# A nanobody against a SEL1-like repeat protein from Alphaproteobacteria

Target sequence: MGCVDKELEAFVFERLSAARQGQKTALYDLGLLYSAGQGVEKNNIEAYKFFNLAARRGLKRAKVDLHDVSKIMKGTEIKEAKQKCKDWLHL

Starting nanobody, numbered sequentially along the chain: QVQLVESGGGSVQAGGSLRLSCAASGYTLRIKTMGWFRQAPGKEREGVAALMISLEFPYYADSVKGRFTVSLDNAKNTVYLQMNSLKPEDTALYYCAAAEQLSSPITSPEEYDYWGQGTQVTVSA

Folding the sequences together gives this model.
């Protein structure tokens, strides 16, 4: 793992902290990172979750990316992602 | 349909500085990466610097680290390349590029969907 990979992993940890504080750009950044598998293992369910949370906060880019990722997901995966959104909001 | 317009190229002596600009227009909501590539005569196009847009996370070629800085003006959809401590080896045609993908920011020019026409940078010894 190169120096850039370690920087990106550290960036993911920082984004997770900011996302927990409700920062909408951090939620969107996590969606991007999970959808591309950058700094974390690629995971469309997590990407959908974070894009959805960011889109609820009004980010136009998140609405577009939510739609795009949903096109390549199974219905069961979207159902799981929506449940993860509910779980996130109750914590 | 995204259009990219570069500006800021020119001639300088070694040790000098230049700032390149790349303004993006059109439907930019799917742009995930904007980057700078360069091509010297007789050489292959190579990646110089790139920025993951929303993240503002930069990538640099080893040959320019510490001398070049890529940055974003979100309000203007404009990416900048500040080039300091320029060397004759930096002489090239510099291209702005944009991608709807987040992967391979500077190593895979084929992953970029939109390209500017280029701006010449010439550095004299």
């Amino acid at each position: 793992m190169g120096c850039v990979d370690k920087e990106l992993e550290a960036f993911v940890f920082e984004r997770l902290s900011a996302a927990r504080q409700g920062q909408k750009t951090a939620l969107y950044d996590l969606g991007l990172l999970y959808s591309a598998g950058q700094g974390v293992e690629k995971n469309n369910i997590e990407a959908y979750k974070f894009f959805n949370l960011a889109a609820r906060r009004g980010l136009k880019r998140a609405k577009v990316d939510l739609h795009d990722v949903s096109k390549i997901m199974k219905g069961t995966e979207i159902k799981e992602a929506k449940q993860k959104c509910k779980d996130w909001l109750h914590l | 349909q995204v259009q990219l317009v570069e500006s800021g190229g020119g001639s300088v002596q070694a040790g000098g500085s230049l700032r390149l600009s790349c303004a993006a227009s059109g439907y930019t909501l799917r742009i995930k990466t904007m980057g700078w590539f360069r091509q010297a005569p007789g050489k292959e196009r190579e990646g110089v610097a790139a920025l993951m847009i929303s993240l503002e996370f930069p990538y640099y070629a080893d040959s320019v680290k510490g001398r070049f800085t890529v940055s974003l003006d979100n309000a203007k959809n404009t990416v900048y390349l500040q080039m300091n401590s320029l060397k004759p080896e930096d002489t090239a045609l510099y291209y702005c590029a944009a991608a709807e993908q987040l992967s391979s920011p500077i190593t895979s020019p084929e992953e970029y969907d939109y390209w500017g026409q280029g701006t010449q940078v010439t550095v004299s010894a």

All structures and effects on binding described here were predicted computationally, and none was measured.

## CDR2 and nearby CDR1 positions

Trial 1 changed the nanobody's Ser54 to Arg and Phe57 to Leu, which was predicted to impair binding severely. In the starting baseline, Ser54 lay against target Tyr28 and hydrogen-bonded to target Asp29, while Phe57 covered target Glu7, Leu8 and Phe11. The variant could not be placed reliably, so any clash from the long arginine remained conjecture.

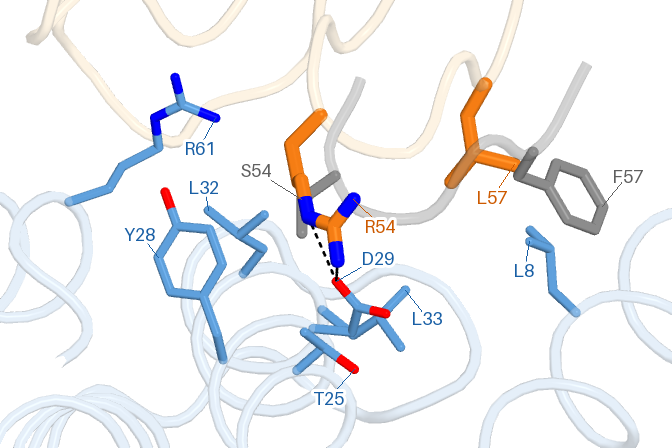
Ser54 to Arg and Phe57 to Leu near target Leu8, Tyr28 and Asp29, with old side chains gray, new ones orange and target residues blue. These views use one predicted model apiece and draw its polar contacts as dashes; the text counts only contacts that most of the models share.

In trial 2, Ile31 to Val with Ser54 to Gly was predicted to be strongly deleterious. Val31 kept the backbone hydrogen bond to target Arg61, and nanobody Leu29 gained contact with target Lys60. Glycine, lacking a hydroxyl, only grazed target Asp29, suggesting that the serine's hydrogen bond mattered.

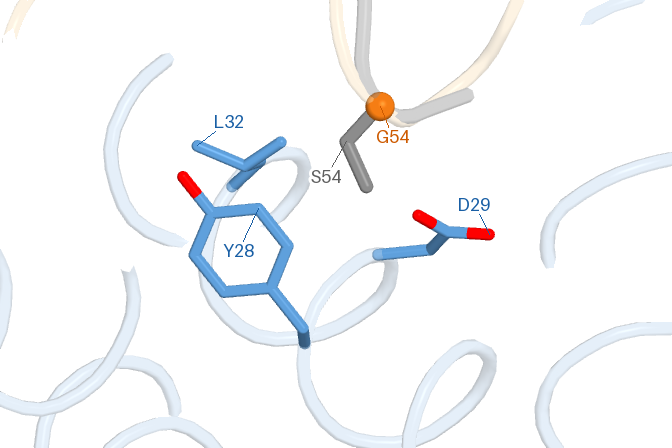
Ser54 to Gly beside target Tyr28, Asp29 and Leu32.

Trial 3 paired Arg30 to Ile with Ser54 to Asn, and binding was predicted to be greatly impaired. No dependable placement emerged. Arg30 had rested on target Val64 and formed a salt bridge with target Asp68, which isoleucine cannot do.

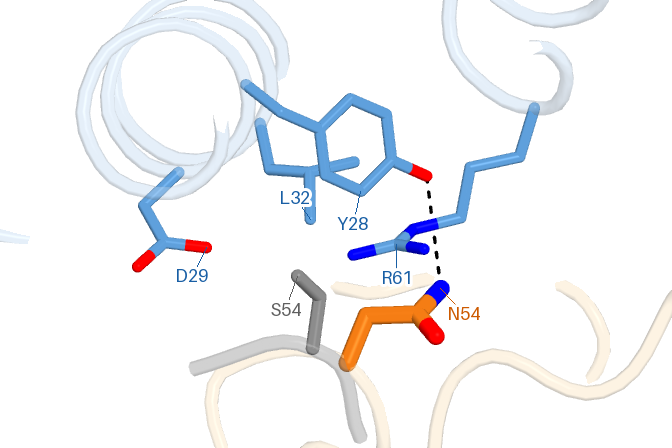
Ser54 to Asn near target Tyr28, Asp29 and Arg61.

Met52 to Ile and Leu55 to Met, in trial 4, were predicted to improve binding and entered the baseline. Ile52 only brushed target Gln38, where methionine had packed. Met55 met the same target residues as leucine: Phe11, Asp29, Leu32 and Leu33. Its flexible chain may have fitted this mostly greasy patch better, though the contacts did not explain the gain.

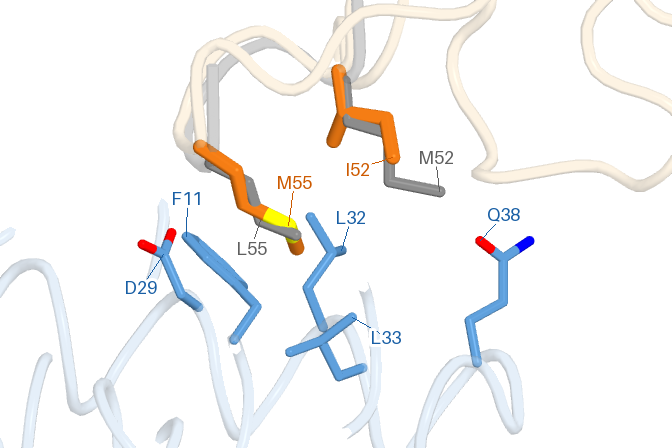
Leu55 to Met and Met52 to Ile with target Phe11, Leu32, Leu33 and Gln38.

For trial 5, Tyr27 to Met with Ser54 to Trp, the prediction was a large impairment. Position 27 lost a marginal contact with target Val64. Trp54 spread over target Tyr28, Leu32 and Arg61, and nanobody Tyr59 gained a hydrogen bond to target Gln38, but the bond to target Asp29 disappeared. Extra surface apparently did not compensate.

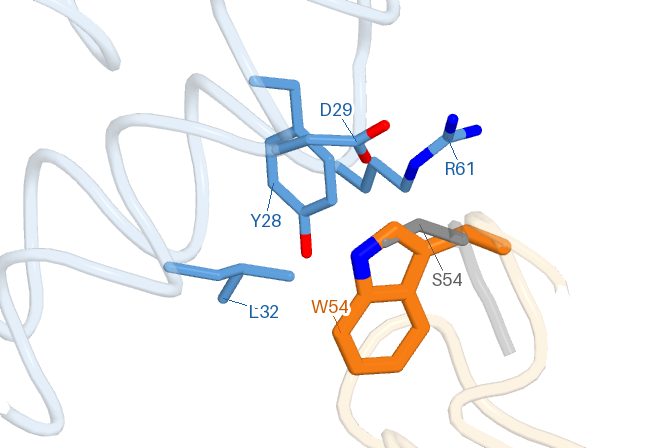
Ser54 to Trp among target Tyr28, Asp29, Leu32 and Arg61.

## Around target Leu32, Arg61 and Asp65

Trial 6 introduced Lys32 to Arg and Leu102 to Phe, a pair predicted to be highly deleterious. Lys32 had packed on target Leu32 and formed a salt bridge with target Asp65. Arginine kept the bridge but lost the packing and approached target Arg61, a possible source of repulsion. In CDR3, Phe102 added target Leu32 to the existing contacts with Ala36 and Gln38.

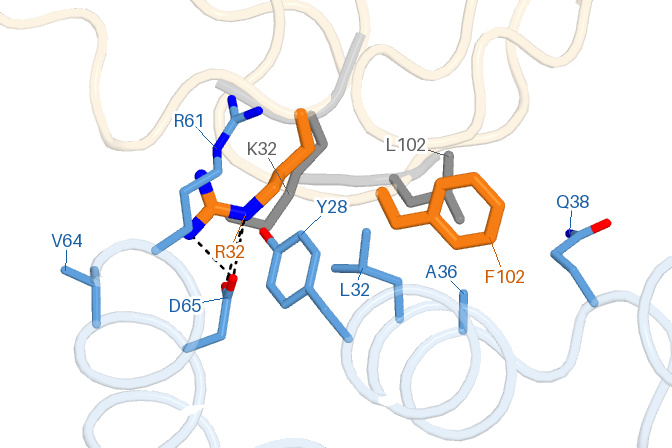
Leu102 to Phe and Lys32 to Arg near target Leu32, Ala36, Arg61 and Asp65.

Leu29 to Val with Ser54 to Asp, trial 7, was predicted to impair binding sharply. The shorter valine gave up packing on target Lys60, Arg61 and Val64, leaving a backbone hydrogen bond to Arg61. Asp54 formed a salt bridge with that arginine, but lost the hydrogen bond to target Asp29 and probably sat uneasily near its negative charge.

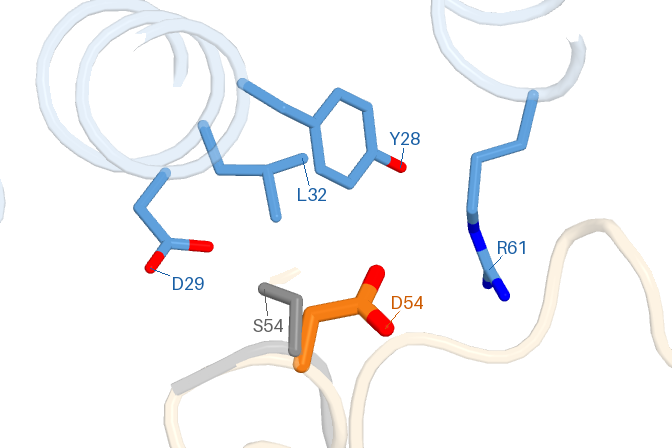
Ser54 to Asp beside target Tyr28, Asp29 and Arg61.

In trial 8, Lys32 to Arg and Ser103 to Thr were predicted to be markedly deleterious. Arg32 retained both of lysine's contacts, and Thr103 lost only a faint touch on target Gln38. The contacts left so large an effect unexplained.

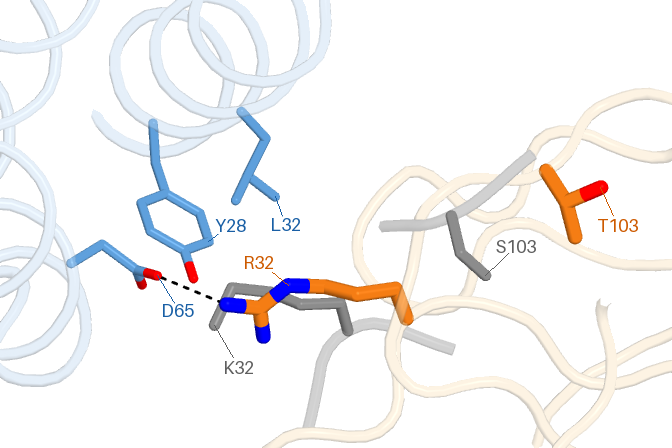
Lys32 to Arg and Ser103 to Thr, with target Tyr28, Leu32 and Asp65.

## CDR2 and the target's N-terminal helix

Trial 9 combined Tyr27 to Asn with Phe57 to Leu and was predicted to be neutral, so the baseline stood. Asn27 made no lasting contact. Phe57 had packed on target Glu7 and Leu8, whereas leucine only skimmed Leu8 and Phe11. This tolerance hinted that Arg54 was the larger problem in trial 1.

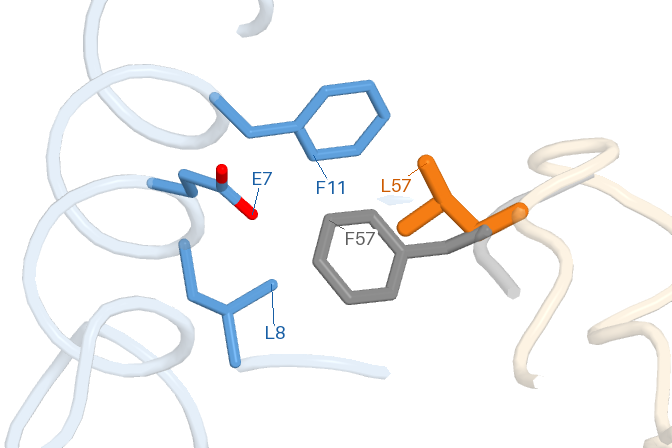
Phe57 to Leu facing target Glu7, Leu8 and Phe11.

With Ile52 to Asp and Ser54 to Thr in trial 10, binding was predicted to be severely impaired. The complex could not be modelled with confidence. Threonine keeps a hydroxyl but adds a methyl group, while aspartate put a charge at a hydrophobic position near target Gln38. Either could have been responsible.

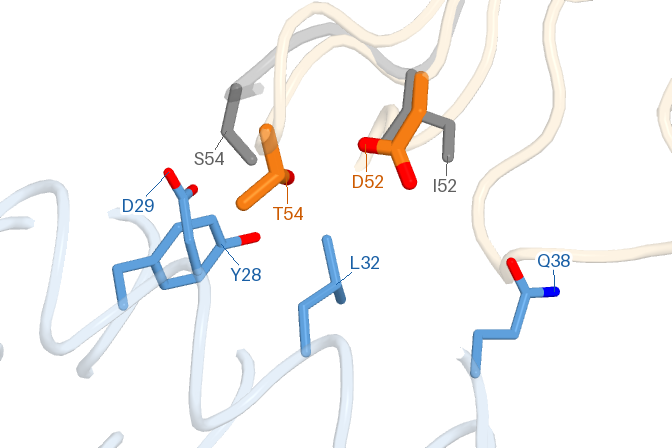
Ser54 to Thr and Ile52 to Asp, overlaid on the baseline pose near target Tyr28, Asp29 and Gln38.

Trial 11, Leu29 to Ile with Phe57 to Trp, was predicted to be beneficial and became the baseline. Ile29 preserved the packing on target Lys60, Arg61 and Val64. Trp57 held target Glu7 and Leu8 and also reached Phe11. The broader ring plausibly covered that helix better, although neither mutation was tested alone.

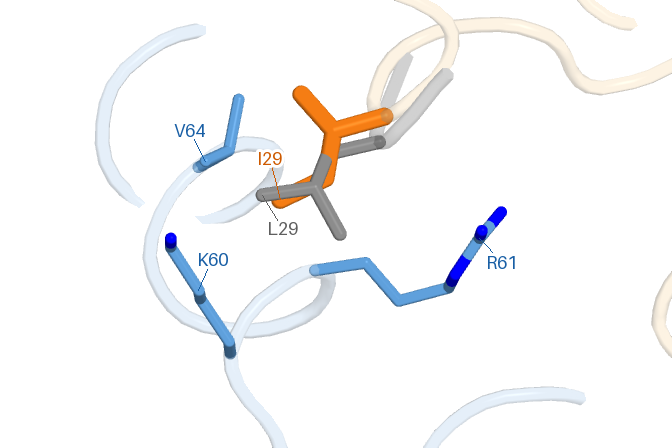
Leu29 to Ile against target Lys60, Arg61 and Val64.

In trial 12, Met55 to Asn and Tyr59 to Leu were predicted to impair binding heavily. No trustworthy pose was found. A short polar amide would be expected to suit target Phe11, Leu32 and Leu33 poorly, and leucine could not reproduce Tyr59's hydrogen bond to target Gln38.

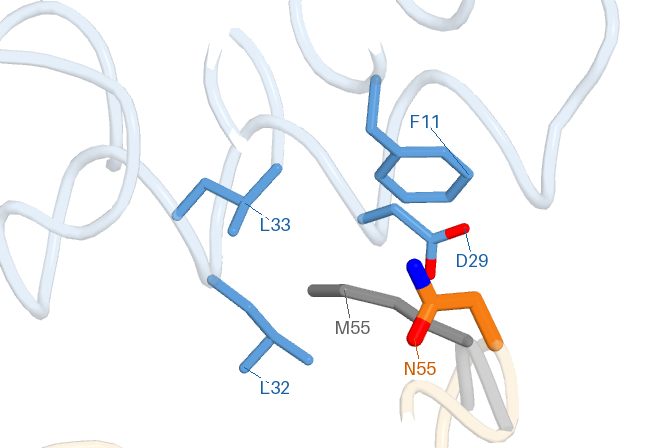
Met55 to Asn, overlaid on the baseline pose near target Phe11, Leu32 and Leu33.

## Across the three loops

Trial 13 changed Thr33 to Val in CDR1 and Gln101 to Arg in CDR3. The pair was predicted to improve binding and was carried forward. Neither position contacted the target consistently, before or after, so any benefit was presumably indirect, perhaps through loop shape.

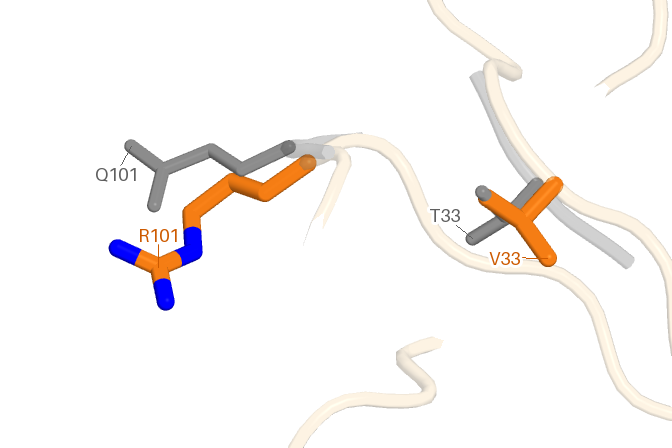
Gln101 to Arg and Thr33 to Val, with no target residue close enough to draw.

Ile29 to Leu with Arg30 to Glu, in trial 14, was predicted to be very deleterious. Glu30 lost the salt bridge to target Asp68 and scarcely reached Val64. Leu29 lost steady contact, although nanobody Ser103 gained a backbone hydrogen bond to target Gln38. Since leucine had packed well in earlier baselines, the charge reversal was the likelier cause.

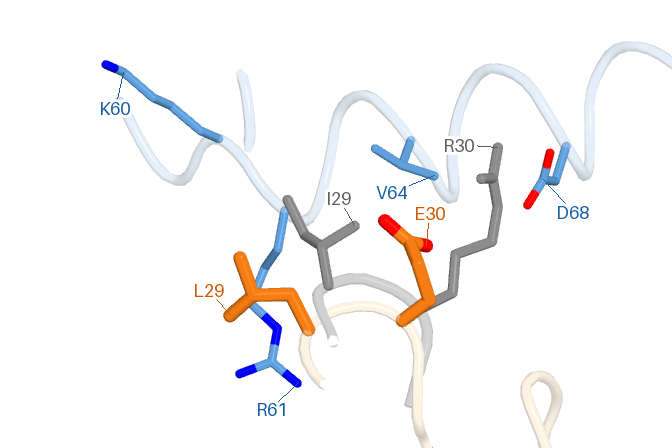
Ile29 to Leu and Arg30 to Glu near target Lys60, Arg61, Val64 and Asp68.

For trial 15, Met55 to Tyr and Tyr59 to Pro, a large impairment of binding was predicted. Tyr55 kept methionine's contacts and added a hydrogen bond to target Gln38, while Pro59 lost light contacts with target Val4, Leu8 and Gln38. The rigid ring may have fitted poorly, or proline may have distorted the backbone.

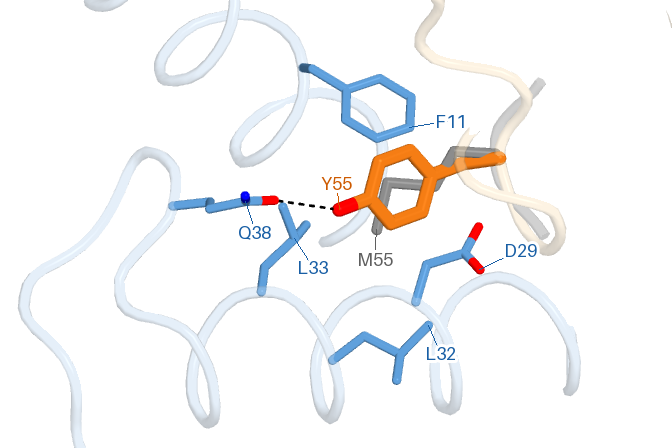
Met55 to Tyr among target Phe11, Leu32, Leu33 and Gln38.

Trial 16 joined Lys32 to Arg with Trp57 to Tyr and was predicted to be strongly deleterious. Arg32 kept its salt bridge and hydrogen-bonded to target Tyr28, but left target Leu32 and neared the like-charged Arg61. Tyr57 lost target Glu7, and nanobody Ile29 lost its packing. New hydrogen bonds from nanobody Tyr59 and Ser103 to target Gln38 apparently did not offset this.

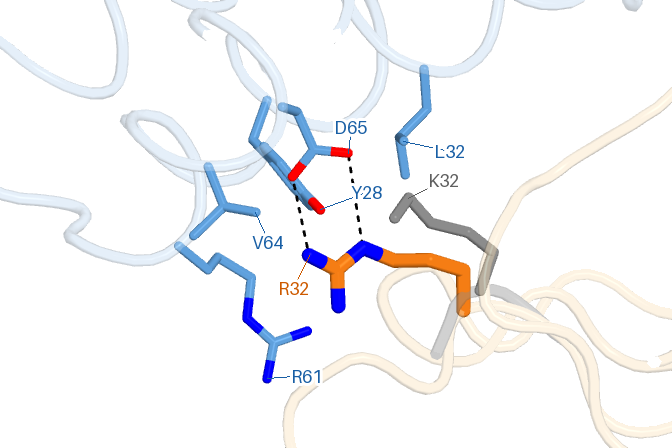
Lys32 to Arg near target Tyr28, Leu32, Arg61 and Asp65.

## The assembled interface

The best design, from trial 13, carried Leu29 to Ile, Thr33 to Val, Met52 to Ile, Leu55 to Met, Phe57 to Trp and Gln101 to Arg. It was predicted to bind far better than the starting nanobody, with a confidently modelled interface.

Final sequence: QVQLVESGGGSVQAGGSLRLSCAASGYTIRIKVMGWFRQAPGKEREGVAALIISMEWPYYADSVKGRFTVSLDNAKNTVYLQMNSLKPEDTALYYCAAAERLSSPITSPEEYDYWGQGTQVTVSA

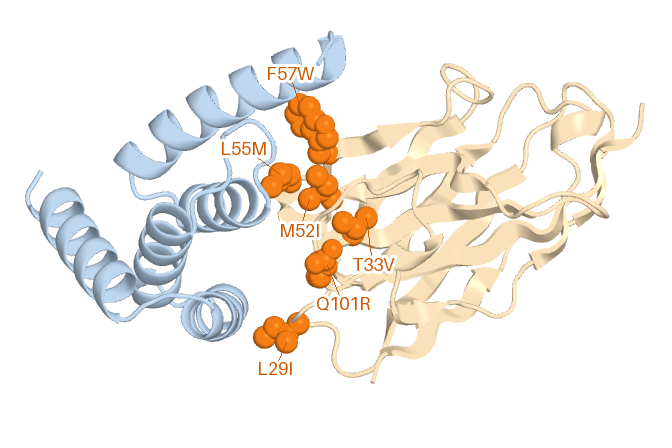
The final complex, with the target pale blue, the nanobody pale orange and side chains that differ from the start as orange spheres.

## What this target wants

The predictions favor hydrophobic side chains at four nanobody positions: Ile29 against target Lys60, Arg61 and Val64; flexible Met55 on target Phe11, Leu32 and Leu33; broad Trp57 on target Glu7, Leu8 and Phe11; and Leu102 over target Leu32, Ala36 and Gln38.

They also favor three polar anchors: Arg30 for target Asp68, Lys32 for target Asp65, and the small hydroxyl of Ser54 for target Asp29. Every variant that replaced one of these fared far worse, even with arginine for lysine or threonine for serine.

Other changes to avoid are a shorter side chain at nanobody position 29, asparagine or tyrosine at 55, and leucine or proline at 59. Because mutations always came in pairs, these preferences are inferences, best supported at positions 54 and 32, where the predicted loss recurred with different partners.